Engineer: The target is a beta-galactosidase C-terminal domain-containing protein from Streptomyces, possibly just one domain of it.

Target sequence: MDRIRDEAGVRPVLARPPDGIEAVRRSGTEADHLFLIDHSGAGAEIPAHGVELLTGQSVHGSVSVPAGGVAVVREAR

Starting nanobody, numbered sequentially: QVQLQESGGGLVQAGGSLRLSCAASGRTSGRILVGWFRKAPGKEREFVAAINLGTDSPYYADSVKGRFAFSRDNAKNTVYLQMNSLKPEDTAVYYCVALRNPSDDPDDYDPEVYWGQGTQVTVSS

Predicted complex (target, then binder):
């Protein structure tokens, strides 16, 4: 799954978040979890793949962080 | 597992206030985040507010910021959302959500989501 060519193209690594977005990744044995917090008040679309846990939405390319809010992505591997 | 029970909804005039409660029972250790989403008829469920239980840092959707505020009672495993200056567009069923890591082993970090059953908030104009 996480070593197929197609899957490698859908797992971007967020090395430097946009201004006003705090991003923290917590690693686990089975999955990584990406916590995203918008401090700007404008919201953001952040590269990600997996499932956004608070909404249950599948994330294929980007996840929406609500303005002033939080998103948590269980990242696909 | 964790059970979440919301309360405090009801009918209120525009400009009024309500306080929602989300009480957690069962295995309440390991909770990371508690929040609120709301669902109005004909609309997608939307984020309202959340609090990081480790840092006490609250986060609010821009549409409610300044009007809604968190507090908590750790002895009761309860989080409160004070809703002031309510508007008709705040009318929705409000759902409590929690993220909890179910394992005591820190290497098994794989949090799960738990939802309450919802409490109706109706704001009349």
């Amino acid at each position: 799954m996480d070593r197929i060519r197609d899957e490698a193209g859908v797992r971007p690594v967020l090395a430097r978040p946009p201004d006003g977005i705090e991003a923290v990744r917590r690693s686990g044995t089975e999955a990584d979890h990406l916590f995203l917090i918008d401090h700007s008040g404008a919201g953001a679309e952040i590269p990600a793949h997996g499932v956004e846990l608070l909404t249950g939405q599948s994330v294929h390319g980007s996840v929406s962080v609500p303005a002033g809010g939080v998103a948590v992505v269980r990242e696909a591997r | 597992q964790v059970q979440l029970q919301e309360s405090g909804g009801g009918l209120v005039q525009a400009g009024g206030s309500l306080r929602l409660s989300c009480a957690a029972s069962g295995r309440t250790s390991g909770r990371i985040l508690v929040g609120w989403f709301r669902k109005a008829p004909g609309k997608e469920r939307e984020f309202v507010a959340a609090i990081n239980l480790g840092t006490d840092s609250p986060y609010y959707a821009d549409s409610v910021k300044g009007r809604f505020a968190f507090s908590r009672d750790n002895a009761k495993n309860t989080v409160y959302l004070q809703m002031n200056s309510l508007k008709p567009e705040d009318t929705a069923v409000y759902y409590c959500v929690a993220l909890r890591n179910p394992s005591d082993d820190p290497d098994d970090y794989d949090p799960e989501v738990y939802w309450g059953q919802g409490t109706q908030v109706t704001v009349s104009s």

Analyst: Every structure and binding effect discussed here is computed, not measured.

Engineer: What about L33I+Y59A+P106A+D107Q? Binder Tyr59 rests on target Ile37, while the other edited residues only graze the target.

Analyst: Predicted binding is much weaker, with no reliable pose. Shrinking Tyr59 may leave target Ile37 uncovered, though any of the edits could contribute.

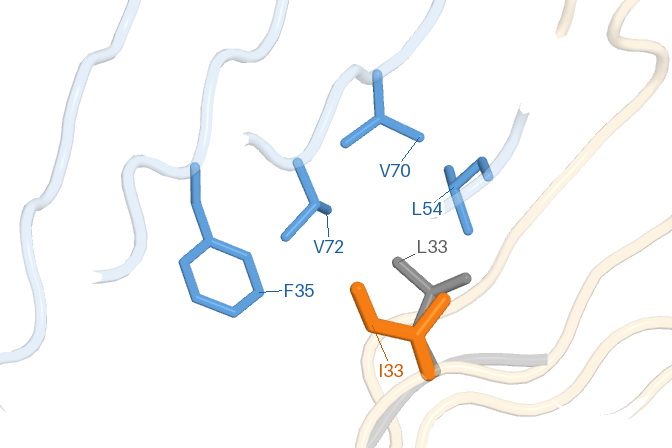
L33I overlaid on the baseline pose near target Leu54 and Val70, with the old side chain gray, the new orange and target residues blue. Here and below, any dashes link polar atoms that lie close in one sampled model; a bond that most other predictions lack is treated as absent in the text.

Engineer: And I32V+L99I+Y109W+P111L? Binder Leu99 meets target Leu53, Leu54 and Val72. Tyr109 lies against target Arg26, His33 and Phe35, Pro111 touches that histidine, and Ile32 has no steady partner.

Analyst: This mutant underperforms badly in silico and finds no convincing placement. Several packing residues change shape together, so the cause is unclear.

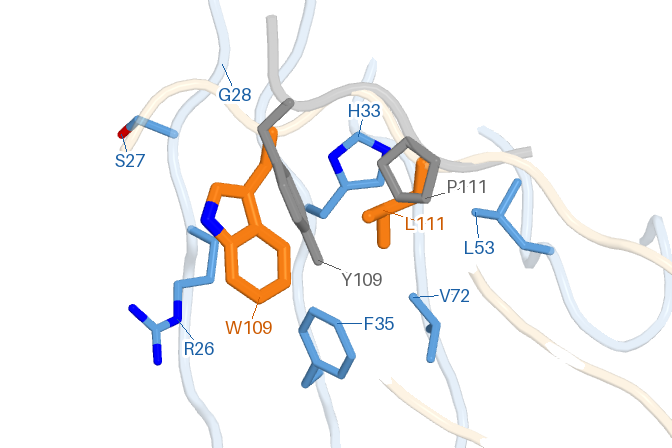
Y109W+P111L beside target Arg26, His33 and Phe35.

Engineer: L99I+D107N+D110Y? Besides Leu99's hydrophobic contacts, binder Asp110 forms a salt bridge with target Arg74, and Asp107 brushes target Gly28 and Thr29.

Analyst: It is expected to hurt greatly, and no dependable pose emerges. Tyrosine cannot keep the salt bridge, and isoleucine, branching nearer the backbone, may fit poorly at 99.

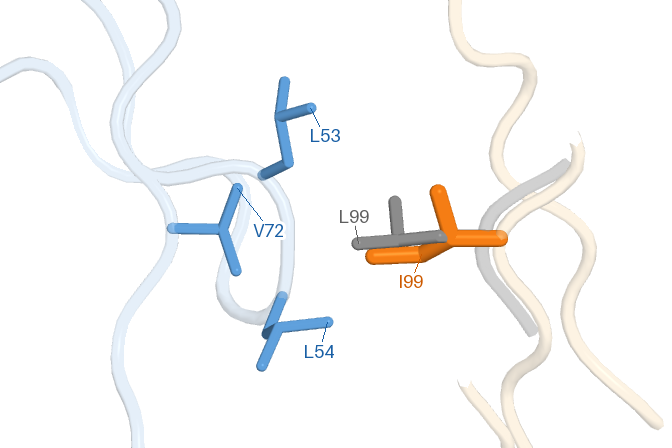
L99I overlaid on the baseline pose at target Leu53, Leu54 and Val72.

Engineer: How does L53W+G54S+D56G+Y109L fare? Of these binder residues, only Tyr109 makes steady contact, with target Arg26, His33 and Phe35.

Analyst: Predicted binding is weaker, and the pose is uncertain. The CDR2 edits might disturb that loop's shape, but contacts offer no explanation.

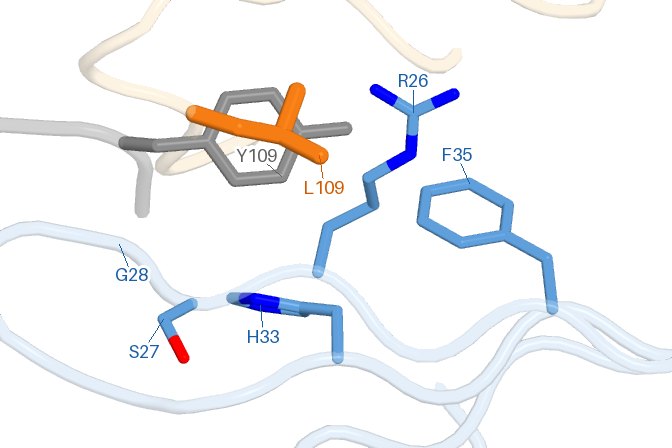
Y109L near target Arg26, His33 and Phe35.

Engineer: Y109L+D110N+P111L? That CDR3 stretch holds target Arg26, His33, Phe35 and Arg74.

Analyst: It outperforms in silico and becomes the baseline. Leu109 keeps target Arg26 and Phe35, and Asn110 hydrogen-bonds to target Arg74. Leu111 reaches target His33, Phe35 and Leu53, and its backbone hydrogen-bonds to the histidine. Leucine's longer reach and free backbone NH, which proline lacks, may explain the gain. Binder Ile32, Pro106 and Asp108 also gain contacts, while Arg45 loses its bond to target Thr55.

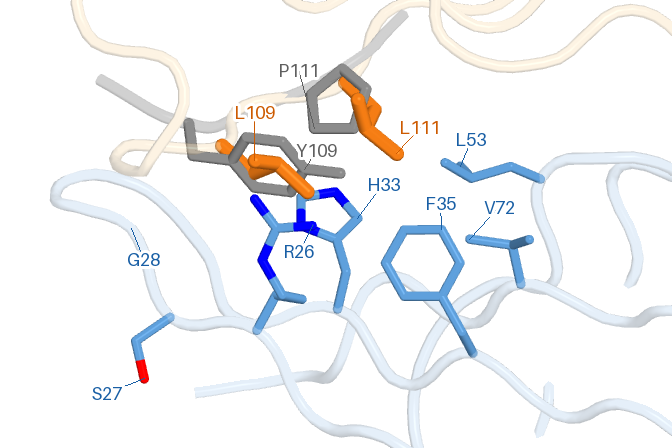
Y109L+P111L with target Arg26, His33, Phe35 and Leu53.

Engineer: T55S+P58T+L111P? Binder Thr55 and Pro58 have no steady partners, while Leu111 has the contacts just described.

Analyst: This is expected to hurt. Pro111 still touches target His33 and gains a backbone bond to Arg74, but gives up the histidine bond, Phe35 and Leu53. Binder Ile32 also leaves target Phe35. The lost packing is a plausible cause.

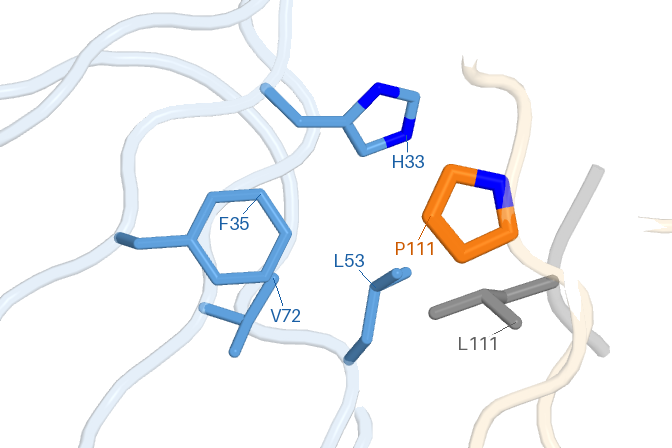
L111P near target His33, Phe35 and Leu53.

Engineer: P106Y+D108E+L111Q? Binder Pro106's backbone bonds to target Arg26, Asp108 hydrogen-bonds to target Thr29, and Leu111 covers target Phe35 and Leu53.

Analyst: Predicted binding is far weaker, without a trustworthy pose. Polar glutamine probably suits that hydrophobic patch poorly, and glutamate may overshoot the threonine.

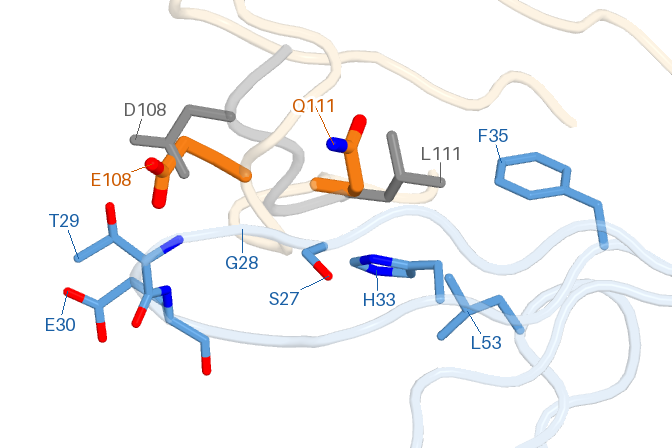
L111Q+D108E overlaid on the baseline pose near target Thr29, His33 and Phe35.

Engineer: L33G+Y59F+P106S? Binder Leu33 touches target Leu54, Tyr59 sits on target Ile37 and Val70, and Pro106 bonds to target Arg26.

Analyst: The mutant underperforms heavily in silico and docks differently. Phe59 now meets target His33, Phe35, Leu53 and Val72, Gly33 hardly reaches target Leu54, and Ser106 has no steady contact. Losing leucine's bulk and proline's rigidity may undermine the original arrangement.

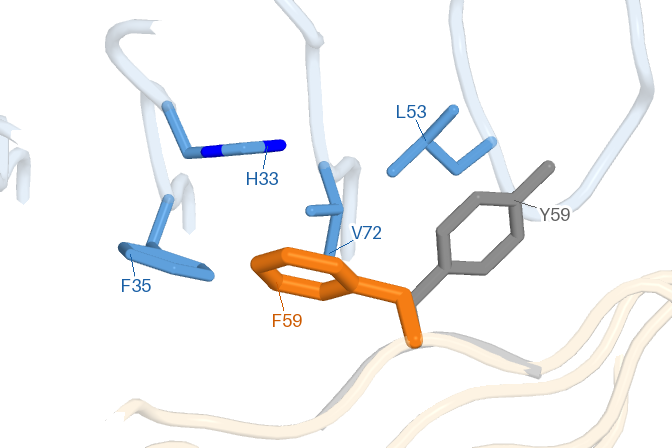
Y59F by target His33, Phe35, Leu53 and Val72, with the old binder overlaid on the new pose.

Engineer: P106G+D108G+N110P? These binder residues hydrogen-bond to target Arg26, Thr29 and Arg74, respectively.

Analyst: Expect it to hurt severely, with no credible pose predicted. Glycines probably loosen CDR3, and both Asp108 and Asn110 lose their polar side chains.

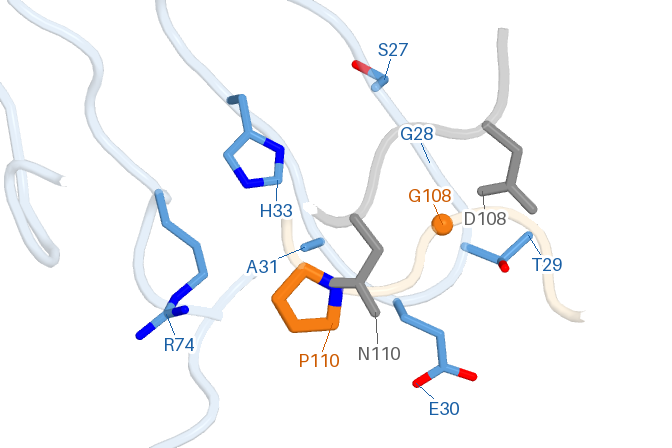
N110P+D108G near target Thr29, Glu30 and Arg74.

Engineer: I32F+D108H+N110M? Binder Ile32 leans on target Phe35, while Asp108 and Asn110 bond to target Thr29 and Arg74.

Analyst: Predicted binding is much weaker, and the placement is unresolved. Larger side chains may crowd the site, and methionine is a poor substitute for asparagine's hydrogen bonding.

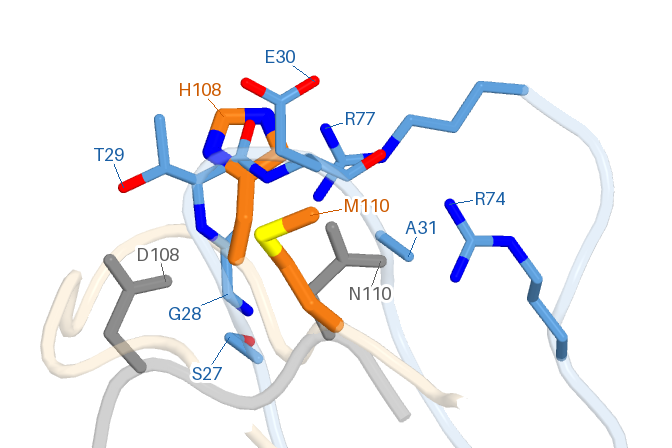
D108H+N110M overlaid on the baseline pose near target Thr29 and Arg74.

Engineer: T55S+L109Y+N110D? Binder Thr55 has no steady partner, Leu109 contacts target Arg26 and Phe35, and Asn110 bonds to target Arg74.

Analyst: Predicted binding is stronger, so this is the new baseline. Tyr109 adds target His33, which Asp110 also touches while restoring the Arg74 salt bridge. Ser55 stays uninvolved. Binder Asp107's backbone takes over target Thr29 from Asp108, and Pro106 loses its bond. With 109 and 110 back to their starting residues, Leu111 looks like the main advance over the start, although Ser55 also differs.

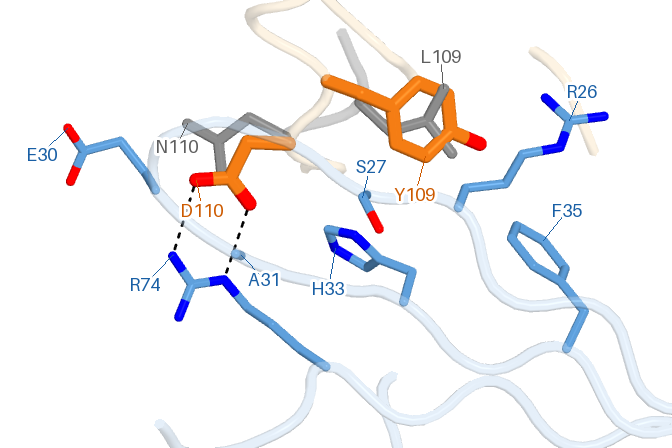
L109Y+N110D beside target Arg26, His33, Phe35 and Arg74.

Engineer: G54A+Y109L+D110N? Binder Gly54 makes no steady contact, Tyr109 covers target Arg26, His33 and Phe35, and Asp110 pairs with target Arg74.

Analyst: In silico, it underperforms by a wide margin. Leu109 keeps those partners, but Asn110 only skims target Glu30 and His33, and Leu111 loses its backbone bond. Ala54 gains no contact. Since the Leu109 and Asn110 pair appeared in an earlier improvement, alanine may be straining CDR2, though that is unproven.

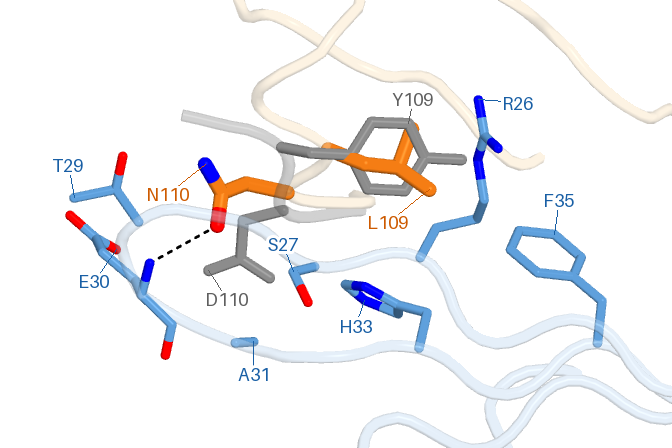
Y109L+D110N near target Arg26, Glu30, His33 and Phe35.

Engineer: R31I+Y109L+L111P? Binder Arg31 has no steady partner, while Tyr109 and Leu111 share target His33 and Phe35.

Analyst: It is expected to hurt considerably, and no pose is dependable. Trimming both neighbors may leave too little covering that patch.

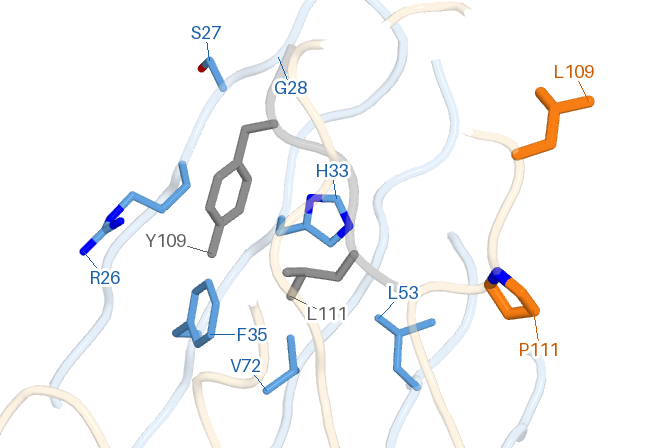
Y109L+L111P overlaid on the baseline pose near target His33 and Phe35.

Engineer: N52F+Y59L+Y109L+D110N? Binder Asn52 lacks steady contact and Tyr59 lies on target Ile37 and Val70. Tyr109 and Asp110 still hold target Arg26, His33, Phe35 and Arg74.

Analyst: This mutant outperforms in silico and takes over as baseline. Phe52 settles against target Phe35, Ile37 and Val70, while Leu59 keeps the latter pair. Leu109 releases target His33, Asn110 bonds to target Glu30 and Arg74, and Asp108 regains target Thr29 from Asp107. The ring's added hydrophobic packing is the likeliest benefit, but it is never tested alone.

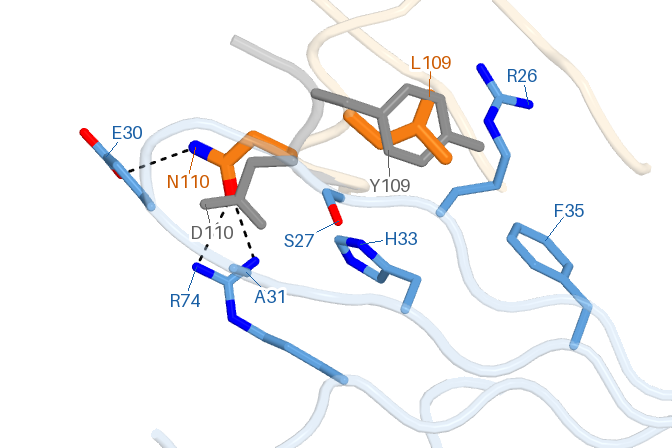
Y109L+D110N with target Arg26, Glu30, Phe35 and Arg74.

Engineer: L99Y+D107L+N110S? Binder Leu99 sits against target Leu53, Leu54 and Val72, Asp107 now forms a salt bridge with target Arg26, and Asn110 links target Glu30 and Arg74.

Analyst: Predicted binding is far weaker, with no settled pose. Tyrosine may be too bulky at 99, and serine too short at 110.

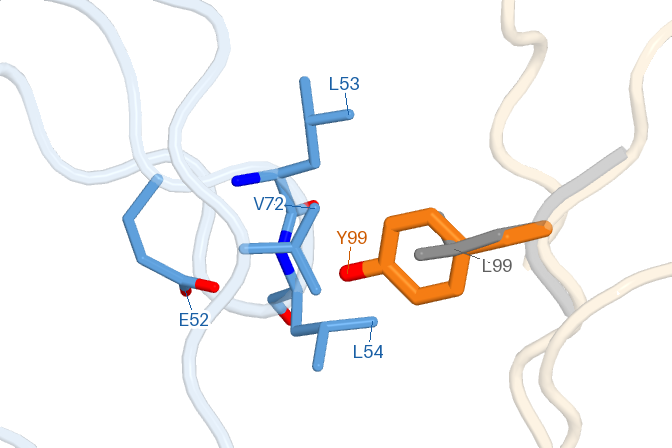
L99Y overlaid on the baseline pose at target Leu53, Leu54 and Val72.

Engineer: V97D+P106I+L109G+L111H? Binder Val97 touches target Leu54, Pro106 bonds to target Arg26, and both leucines press on target Phe35.

Analyst: It underperforms drastically in silico. The binder adopts another pose, where none of the new residues makes steady contact. Replacing hydrophobic side chains with charged, polar or absent ones probably dismantles the packing.

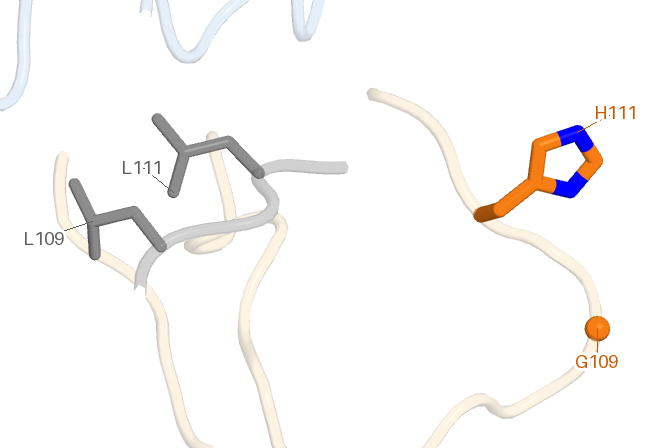
L111H+L109G, with the old binder overlaid on the new pose and no target residue close enough to draw.

Engineer: D107F+D108N+L109F? Binder Asp107 pairs with target Arg26, Asp108 bonds to target Thr29, and Leu109 contacts target Arg26 and Phe35.

Analyst: Predicted binding is essentially unchanged, and the baseline stays. The salt bridge goes, but Phe107's backbone and Asn108 both bond to target Thr29, and Phe109 adds target His33. Gains and losses may cancel.

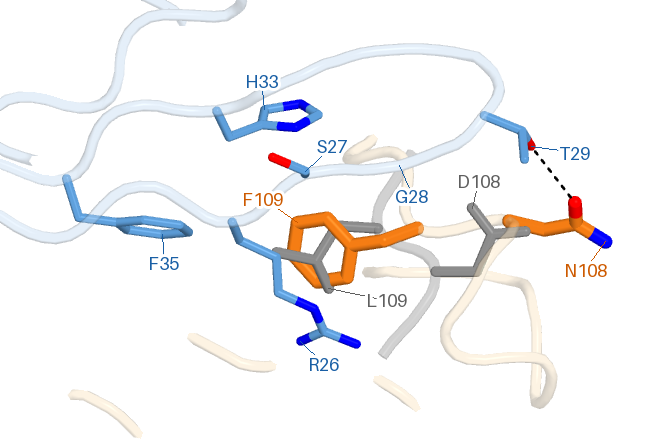
L109F+D108N near target Arg26, Thr29, His33 and Phe35.

Engineer: Which design is best overall?

Analyst: The one carrying N52F+T55S+Y59L+Y109L+D110N+P111L. Its predicted binding is much stronger than the start's, with moderate confidence in the interface.

Final sequence: QVQLQESGGGLVQAGGSLRLSCAASGRTSGRILVGWFRKAPGKEREFVAAIFLGSDSPLYADSVKGRFAFSRDNAKNTVYLQMNSLKPEDTAVYYCVALRNPSDDPDDLNLEVYWGQGTQVTVSS

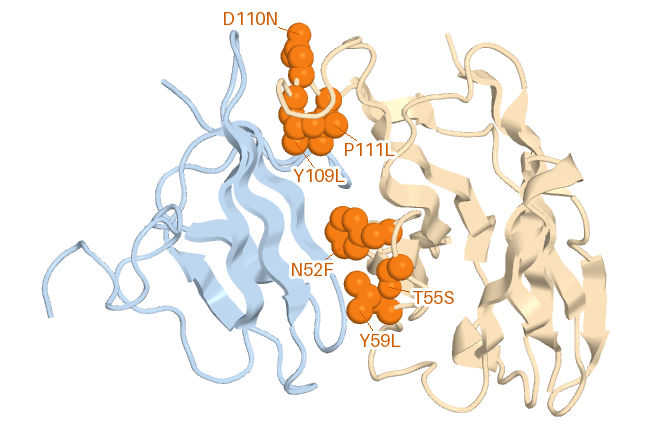
The whole final complex, with the target pale blue, the binder pale orange and changed side chains as orange spheres.

Engineer: What does this target want from a binder?

Analyst: The predictions favor broad hydrophobic coverage. Binder Phe52 and Leu59 cover target Ile37 and Val70, Leu99 meets target Leu53, Leu54 and Val72, and Leu111 spans target His33, Phe35 and Leu53. Position 109 accepts leucine, tyrosine or phenylalanine against target Arg26 and Phe35. The framework contributes too: Phe37 and Trp115 on target Leu54, Phe47 on target Pro66, Gly69 and Val70, and Asp62's backbone on target Ala67.

At the polar edge, they favor aspartate or asparagine at binder 108 and 110, facing target Thr29 and Arg74. They disfavor mutants that replace binder Leu99, Pro106 or Gly54, put proline or a polar residue at 111, or introduce glycine into CDR3. Because edits always come in groups, each single-position preference remains an inference.